A glutamate with a phenylalanine on either side is the most distinctive feature of this site: one acidic side chain between two greasy rings. The target is a DUF3297 family protein from Rheinheimera, and the binder is an antibody Fv, a heavy-chain and a light-chain variable domain. Both structures and outcomes here are computed, not measured: a structure prediction model's confidence in the interface stands in for the effect of each edit.

Target sequence: MNDTTARPELPDRLSVQPRSPFYNAAVFEFDIGIRLNGKERFDVEEYCISEGWVKVPAGKAVDRRGQPLLMTMKGTVEAYYR

Starting binder sequence: VH: QVQLTESGPGLVAPSQSLSITCTVSGFGFLGLSSHWVRQPPGKGLEWLVVIRASETAYYNSALKSRLSISKDNSKSQVFLKMNSLQTDDTAMYYCARGRTMEYWGQGTTLTVSS VL: DIELTQSPATLSVTPGDSVSLSCRASQSVSSYLHWYQQKSHESPRLLIKYASTLESGIPSRFSGSGSGTDFTLSINSVETEDFGMYFCQQNRRYPLTFGGGTKLEIK

Structure prediction before any mutation:
């Protein structure tokens, strides 16, 4: 518990939403960096490396559960621990 | 670019509580850790607490009984509360973002004096 | 708690000198040691992360080395804007801790 450094392998797909089946609390003990087409993004809510996309908020719109509506951006996705 | 702005009460009497807010503008609110760090006048830096992107918080054990951290993602704000203030809590209070504290606010001064 | 001891407390130099600042940890922090600069009336600024990785935007005259318990920040050919306080910080274990700082001042 005092050790800050044990980090899991980053998954192929990851979501920040706690209700998503792709959420991973152990990964989110660490800061995650995402590049799309070589450019760093800080607004990614979900990514998939093998399918080549990220999901980012579509403005301030929310769904009926109050979660942000997301738009998909396609490209080469890299995920890394910062 | 990331900008961090701390705001707080400035002057507080002993035994009262501190509430300070870090407002994050630009990119980078989600997915980064947020820290509170203080610096008494003319002295070094003391880490107080971090809230991770998981929303798990880790506190400096020496101060844990008096501290709480929370955040409001919709407002891009991180909050520190500190109870039972004493004069030796007088310091500059900084918020910092990132696991290696890559981004710092300008700080807000707290003076605890009767 | 991991105590970080910085030495010297004050280092007086002339612009153009090359200097080394020491940070020693009371127990191993592996490479989880970071360096910050704080100029008068300013917030801290990250210089070096993970012992030796230069942060983006930091001049290449700054470098870091070390692992375990002994760490060094080096400044090759000090410039006038480099004067100020330097702190090391470890994030290997909670609580996160800072060293007491080294003041770099003009001779």
């Amino acid at each position: 518990m005092n050790d800050t450094t044990a980090r899991p392998e980053l998954p192929d797909r990851l979501s920040v939403q706690p209700r998503s089946p792709f959420y991973n609390a152990a990964v989110f003990e660490f800061d995650i960096g995402i590049r799309l087409n070589g450019k760093e993004r800080f607004d990614v809510e979900e990514y998939c490396i093998s399918e080549g996309w990220v999901k980012v908020p579509a403005g301030k719109a929310v769904d009926r559960r109050g979660q942000p509506l997301l738009m998909t951006m396609k490209g080469t996705v890299e995920a890394y621990y910062r | 670019q990331v900008q961090l702005t701390e705001s707080g009460p400035g002057l507080v009497a002993p035994s009262q509580s501190l509430s300070i807010t870090c407002t994050v503008s630009g990119f980078g609110f989600l997915g980064l850790s947020s820290h509170w760090v203080r610096q008494p006048p003319g002295k070094g830096l003391e880490w107080l607490v971090v809230i991770r992107a998981s929303e798990t918080a880790y506190y400096n054990s020496a101060l844990k009984s008096r501290l709480s951290i929370s955040k409001d993602n919709s407002k891009s704000q991180v909050f520190l509360k500190m109870n039972s203030l004493q004069t030796d809590d007088t310091a500059m209070y900084y918020c910092a973002r990132g696991r290696t504290m890559e981004y710092w606010g300008q700080g807000t001064t707290l003076t605890v004096s009767s | 708690d991991i105590e970080l001891t910085q030495s010297p407390a004050t280092l007086s130099v002339t612009p153009g000198d090359s200097v080394s600042l020491s940070c020693r940890a009371s127990q191993s922090v592996s490479s989880y040691l970071h360096w910050y600069q704080q100029k008068s009336h300013e917030s801290p600024r990250l210089l070096i992360k993970y012992a030796s990785t230069l942060e983006s935007g930091i001049p290449s005259r700054f470098s870091g080395s070390g692992s375990g318990t002994d760490f060094t920040l080096s400044i090759n050919s000090v410039e006038t804007e480099d004067f100020g306080m330097y702190f090391c910080q470890q994030n290997r274990r909670y609580p996160l801790t800072f060293g007491g700082g080294t003041k770099l001042e003009i001779k």

Residues are numbered sequentially along each chain. On the target, the acid is E29, between F28 and F30, with D31 next along. The heavy-chain loops cover this stretch, while the light-chain mostly meets the target's first few residues, N2 to T5. Each round tests its edits on the parent sequence, meaning the best design so far; edits carry forward only if the prediction improves.

Problem: I'm planning to introduce heavy-chain S33->Y + heavy-chain G98->W, in the first and third heavy-chain loops. What happens to binding?

Solution: Binding is predicted to decrease, so the parent sequence stays. In the parent, S33 hydrogen-bonds to the target's D31 through both backbone and side chain, and G98 only comes near D31. The model cannot place the edited pair reliably, so their new contacts can't be read. Two bulky rings may simply be too large here, but the edits aren't separated.

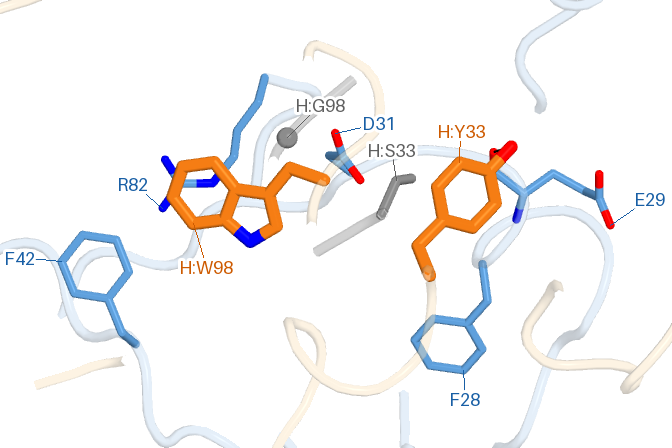
Heavy-chain S33->Y + G98->W near the target's F28, E29, D31, F42 and R82, with old side chains gray, new ones orange and target residues blue. Each close-up shows one of several predicted models, with close polar atoms joined by dashes; the text goes by what most predictions agree on, which may be fewer bonds.

Problem: If heavy-chain R52->K + heavy-chain A53->L went into the second heavy-chain loop, would the complex with the target be more or less stable?

Solution: More stable, by prediction, and both edits join the parent sequence. K52 keeps what R52 had: a side-chain hydrogen bond to the backbone of E29, and contact with E29 itself. L53 still rests on the target's F28 and adds backbone pairing with it. G31 gains backbone pairing with I32, while S54 gives up its contacts with F28 and E29. Leucine's larger greasy surface probably suits F28 better than alanine's, though the pair was tested together.

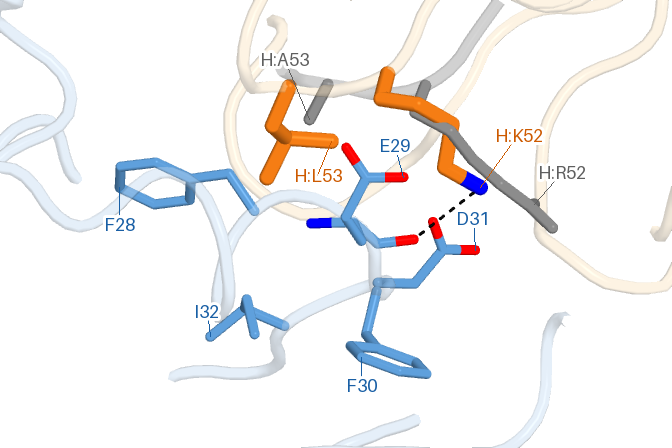
Heavy-chain R52->K + A53->L beside the target's F28, E29, F30, D31 and I32.

Problem: Is binding to the target enhanced by the light-chain Y94->F variant, in the third light-chain loop?

Solution: No, it is predicted to be diminished, and Y94 stays. Y94 pairs backbone to backbone with the target's N2 and lies against N2 and T4. F94 lies against M1, N2 and D3 instead, without the pairing. Contacts also disappear elsewhere: heavy-chain R99 and light-chain N91 each lose a hydrogen bond to T4, and light-chain Y32 leaves T5. The edit removes only a hydroxyl, so losing that polar group may matter, but the contacts don't show how.

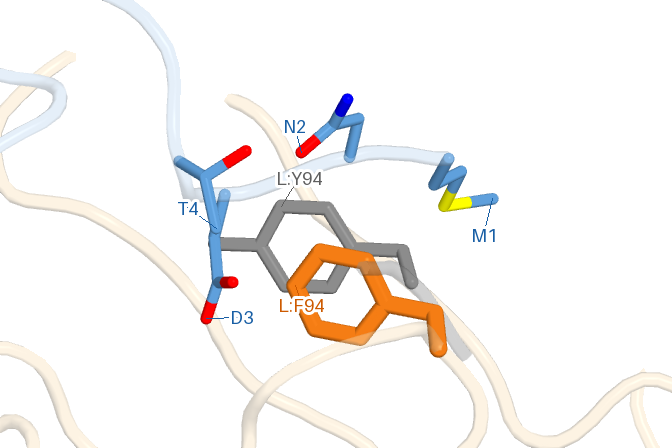
Light-chain Y94->F beside the target's M1, N2, D3 and T4.

Problem: Would you expect heavy-chain S54->M, in the second heavy-chain loop, to help this binder engage the target?

Solution: No, the prediction is that it hinders engagement, so S54 remains. In the parent sequence, the S54 backbone hydrogen-bonds to the target's Y23. M54 swaps that for greasy contact with V16, Y23 and F28. Meanwhile G31 loses its backbone pairing with I32, and L53 loses its pairing with F28. The longer side chain may cost more in neighboring backbone contacts than it earns.

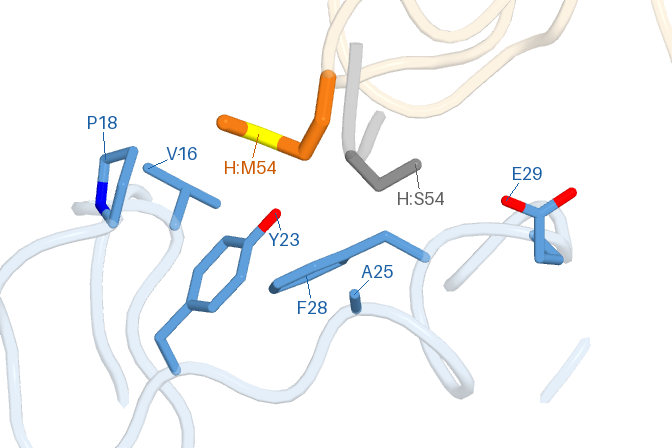
Heavy-chain S54->M beside the target's V16, P18, Y23, A25, F28 and E29.

Problem: Would heavy-chain G31->A, in the first heavy-chain loop, be considered an affinity-maturing change?

Solution: No, affinity is predicted to stay about flat, and the parent sequence keeps G31. The glycine pairs backbone to backbone with the target's I32. A31 loses that, and L53 loses its pairing with F28, but the new methyl group touches F42. That small greasy contact may roughly offset the lost hydrogen bonds.

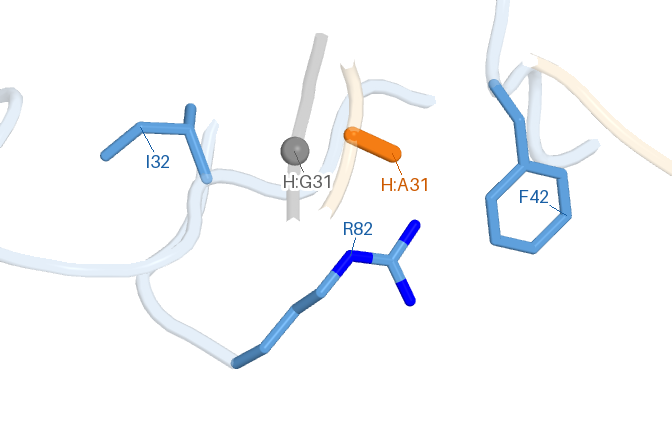
Heavy-chain G31->A beside the target's I32, F42 and R82.

Problem: Can I order heavy-chain L32->F + light-chain Y94->K, one edit in the first heavy-chain loop and one in the third light-chain loop, without worrying about losing binding?

Solution: No, binding is predicted to drop, and neither edit is kept. L32 sits against the target's D31; F32 turns up against F42 and R82. K94 reaches the backbone of M1 with its side chain and bonds to D3 through its own backbone, but gives up Y94's contacts with N2 and T4. The heavy-chain also loses hydrogen bonds to I32, F28 and T4. Lysine lacks tyrosine's ring, a possible factor, but the two edits' shares can't be divided.

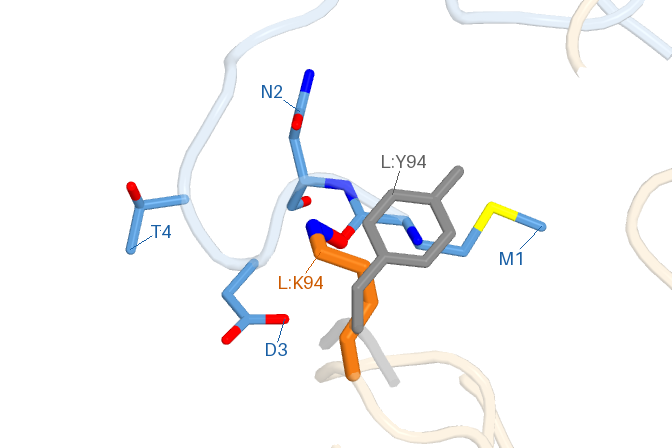
Light-chain Y94->K, one of this round's two edits, beside the target's M1, N2, D3 and T4.

Problem: I'm planning to introduce heavy-chain K52->Y + heavy-chain Y58->H, both in or beside the second heavy-chain loop. What happens to binding?

Solution: Binding is predicted to increase, and both edits enter the parent sequence. K52 bonds to the backbone of E29; Y52 drops that bond and lies across E29 and F30. H58 holds no lasting contact, whereas Y58 had bonded to E29 and rested on it. Nearby, L53 adds contact with V16, S54 pairs with F28's backbone in L53's place, and L32 moves from D31 to R82. An aromatic ring at 52 plausibly suits F30, but the pair shares the credit.

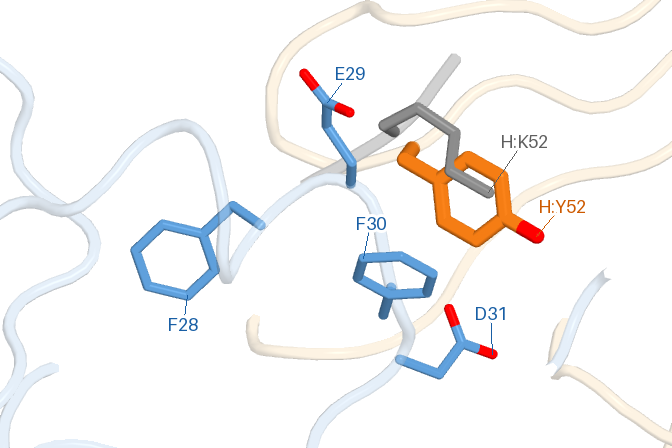
Heavy-chain K52->Y, one of this round's two edits, beside the target's F28, E29, F30 and D31.

Problem: If light-chain Y32->S + light-chain R92->T went into the binder, in its first and third light-chain loops, would the complex with the target be more or less stable?

Solution: Less stable, by prediction, so Y32 and R92 stay. Y32 rests on the target's T5, and S32 has no lasting contact. R92 forms a salt bridge with D3, backbone hydrogen bonds with T4 and contact with T5; T92 merely comes near N2. Threonine carries no charge to answer D3, a likely part of the loss, though the edits came together.

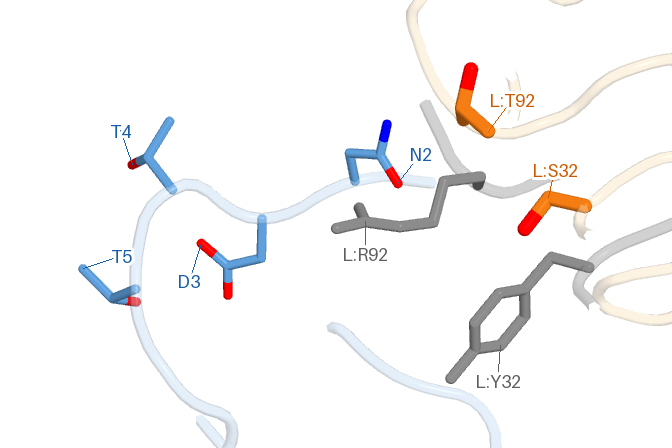
Light-chain Y32->S + R92->T beside the target's N2, D3, T4 and T5.

Problem: Is binding to the target enhanced by the light-chain Y32->D + light-chain Y94->S variant?

Solution: No, it is predicted to be diminished, and both tyrosines remain. D32 has no lasting contact in place of Y32's hold on T5. S94 just approaches M1, where Y94 bonds to N2 and covers N2 and T4. R92 also loses its salt bridge with D3. New contacts, heavy-chain G28 with F42 and light-chain L96 with M1, don't make up for this. Both replacements are smaller than tyrosine and lack its ring, which may explain the lost coverage.

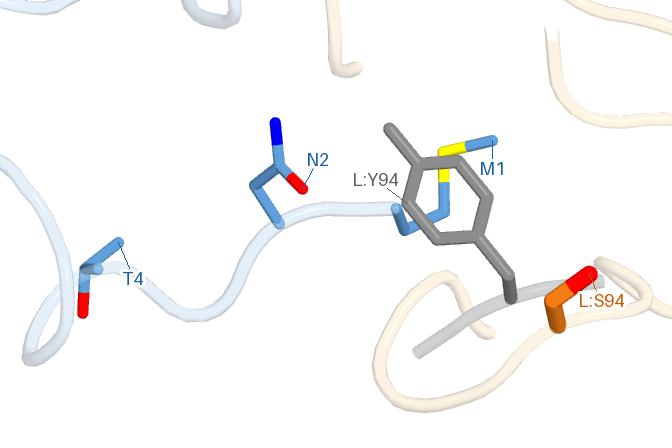
Light-chain Y94->S, one of this round's two edits, beside the target's M1, N2 and T4.

Problem: Would you expect heavy-chain L53->A + light-chain Y94->S to help this binder engage the target?

Solution: No, it is predicted to hinder engagement by a large margin, and the parent sequence stands. L53 covers the target's V16 and F28, and Y94 covers N2 and T4 while bonding to N2. The model gives no dependable placement for the edited pair, so no replacement contacts can be described. Both edits shrink a side chain, so lost coverage at both places is a reasonable guess, with neither edit singled out.

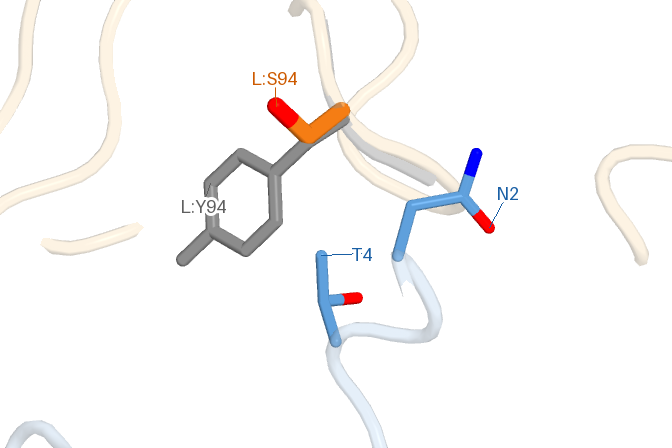
Light-chain Y94->S, one of this round's two edits, laid onto the earlier design's pose beside the target's N2 and T4.

Problem: Would light-chain Y50->W, in the second light-chain loop, be considered an affinity-maturing change?

Solution: No, it is predicted to erode affinity, and Y50 stays. Both Y50 and W50 sit at the edge of the interface, only just near the target's R82. The one listed change is elsewhere: heavy-chain R99 loses its side-chain hydrogen bond to the backbone of T4. The contacts don't explain how tryptophan would cause that.

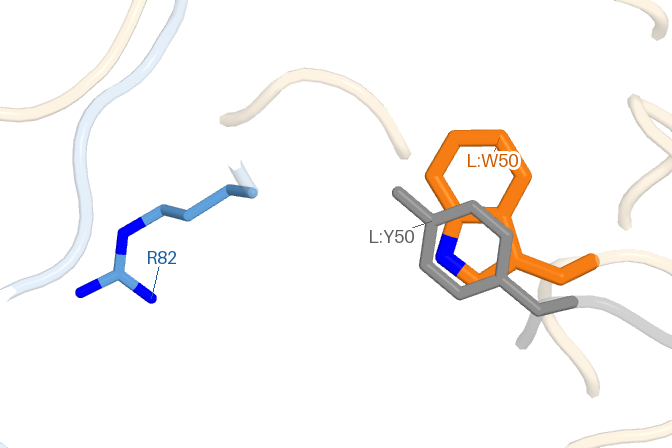
Light-chain Y50->W near the target's R82.

Problem: Can I order heavy-chain Y52->K + light-chain N91->D without worrying about losing binding?

Solution: No, binding is predicted to drop, so Y52 and N91 remain. K52 regains a side-chain hydrogen bond to the backbone of E29 but no longer touches F30. D91 keeps N91's backbone hydrogen bond to T4. S54 loses a hydrogen bond to F28's backbone, and R92 leaves T5. Lysine has no ring to set against F30, which may contribute, but N91->D could also matter.

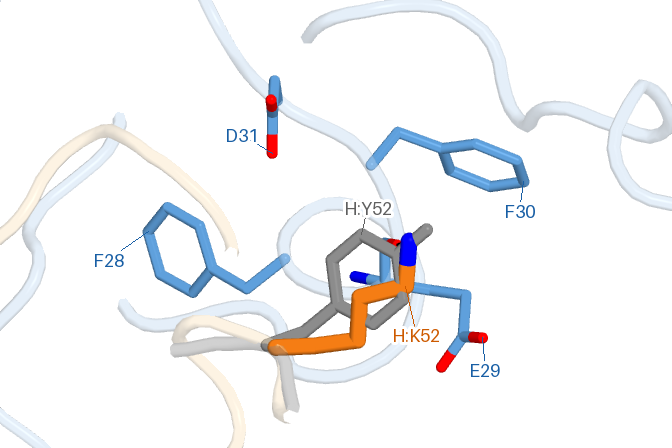
Heavy-chain Y52->K, one of this round's two edits, beside the target's F28, E29, F30 and D31.

Problem: I'm planning to introduce heavy-chain Y52->N + light-chain Y32->I. What happens to binding?

Solution: Binding is predicted to decrease, and the parent sequence is unchanged. N52 hydrogen-bonds to both the backbone and side chain of E29, yet leaves F30. I32 only comes near T4 and T5, where Y32 rested on T5. H58 even gains a hydrogen bond to E29, while S54 loses one to F28's backbone. Extra polar contacts evidently don't guarantee a better prediction; the missing ring at 52 may matter, but the edits are not separated.

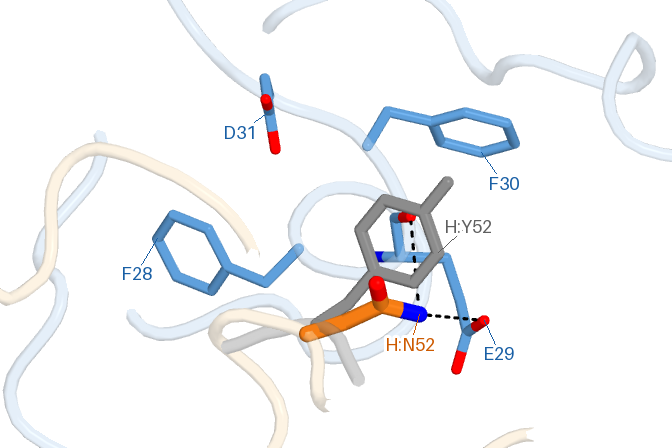
Heavy-chain Y52->N, one of this round's two edits, beside the target's F28, E29, F30 and D31.

Problem: If heavy-chain Y52->L + light-chain R93->T went into the binder, would the complex with the target be more or less stable?

Solution: Less stable, by prediction, and neither edit is adopted. L52 still touches E29 but not F30. T93 stays against N2 but loses R93's hydrogen bond to it. L53 leaves V16, though S54 and R99 gain hydrogen bonds to E29. Leucine is greasy but not aromatic, so grease alone may not replace the tyrosine; the light-chain edit clouds that reading.

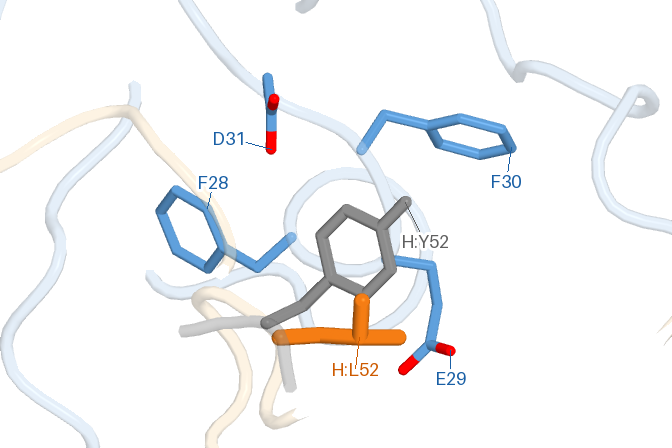
Heavy-chain Y52->L, one of this round's two edits, beside the target's F28, E29, F30 and D31.

Problem: Is binding to the target enhanced by the heavy-chain G28->F variant, at the start of the first heavy-chain loop?

Solution: Yes, it is predicted to be enhanced, and F28 joins the parent sequence. The old G28 only came near the target's F42, and the new heavy-chain F28 makes no lasting contact either. Its neighbor, heavy-chain F29, now rests on F42. The benefit may therefore be indirect, through the added greasy bulk beside F29, but the contacts don't settle it.

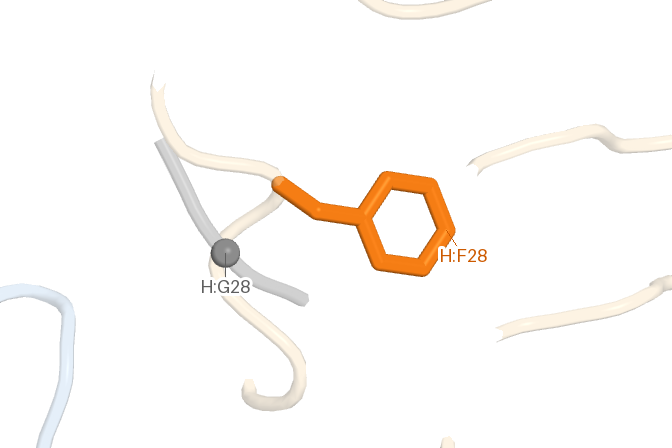
Heavy-chain G28->F, with the old binder laid onto the new pose and no target residue close enough to be drawn.

The overall best is this last parent sequence, carrying heavy-chain G28->F, R52->Y (by way of K), A53->L and Y58->H. It is predicted to bind far better than the starting design, though its modelled interface is only moderately confident.

Final binder sequence: VH: QVQLTESGPGLVAPSQSLSITCTVSGFFFLGLSSHWVRQPPGKGLEWLVVIYLSETAHYNSALKSRLSISKDNSKSQVFLKMNSLQTDDTAMYYCARGRTMEYWGQGTTLTVSS VL: DIELTQSPATLSVTPGDSVSLSCRASQSVSSYLHWYQQKSHESPRLLIKYASTLESGIPSRFSGSGSGTDFTLSINSVETEDFGMYFCQQNRRYPLTFGGGTKLEIK

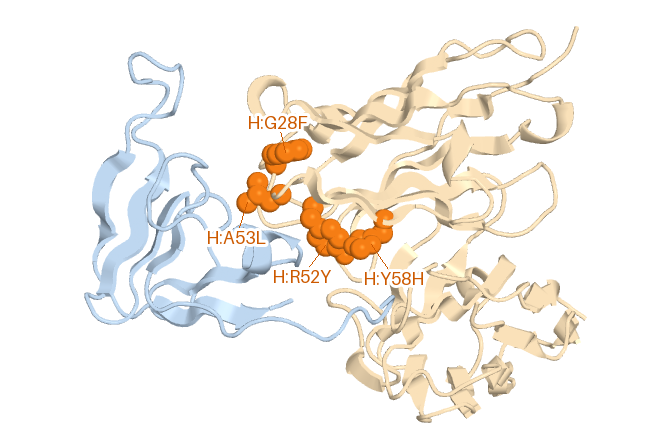
The whole final complex, with the target pale blue, the binder pale orange and the side chains that differ from the start shown as orange spheres.

What does this target want from a binder? The predictions favor a heavy-chain that sets greasy and aromatic side chains against F28, F30 and F42. Position 52 favors tyrosine, touching E29 and F30: lysine, asparagine and leucine all fared worse, though each came with a light-chain edit. Position 53 favors leucine over alanine, again only in paired tests. Position 54 favors small serine over methionine, a clean comparison. Phenylalanine at 28 helps on its own, without touching the target. Position 31 tolerates glycine or alanine. Keep S33, which bonds to D31; large rings at 33 and 98 together did badly.

On the light-chain, Y94 is the clearest need: even phenylalanine alone fared worse, and lysine and serine did so in pairs. R92 supplies the positive charge that meets D3, and Y32 covers T5, but their replacements were only tested in combinations. Y50 is best left alone, since tryptophan fared worse there. Avoid trading shape and coverage for extra hydrogen bonds to E29, and avoid shrinking the side chains that cover the target's first residues.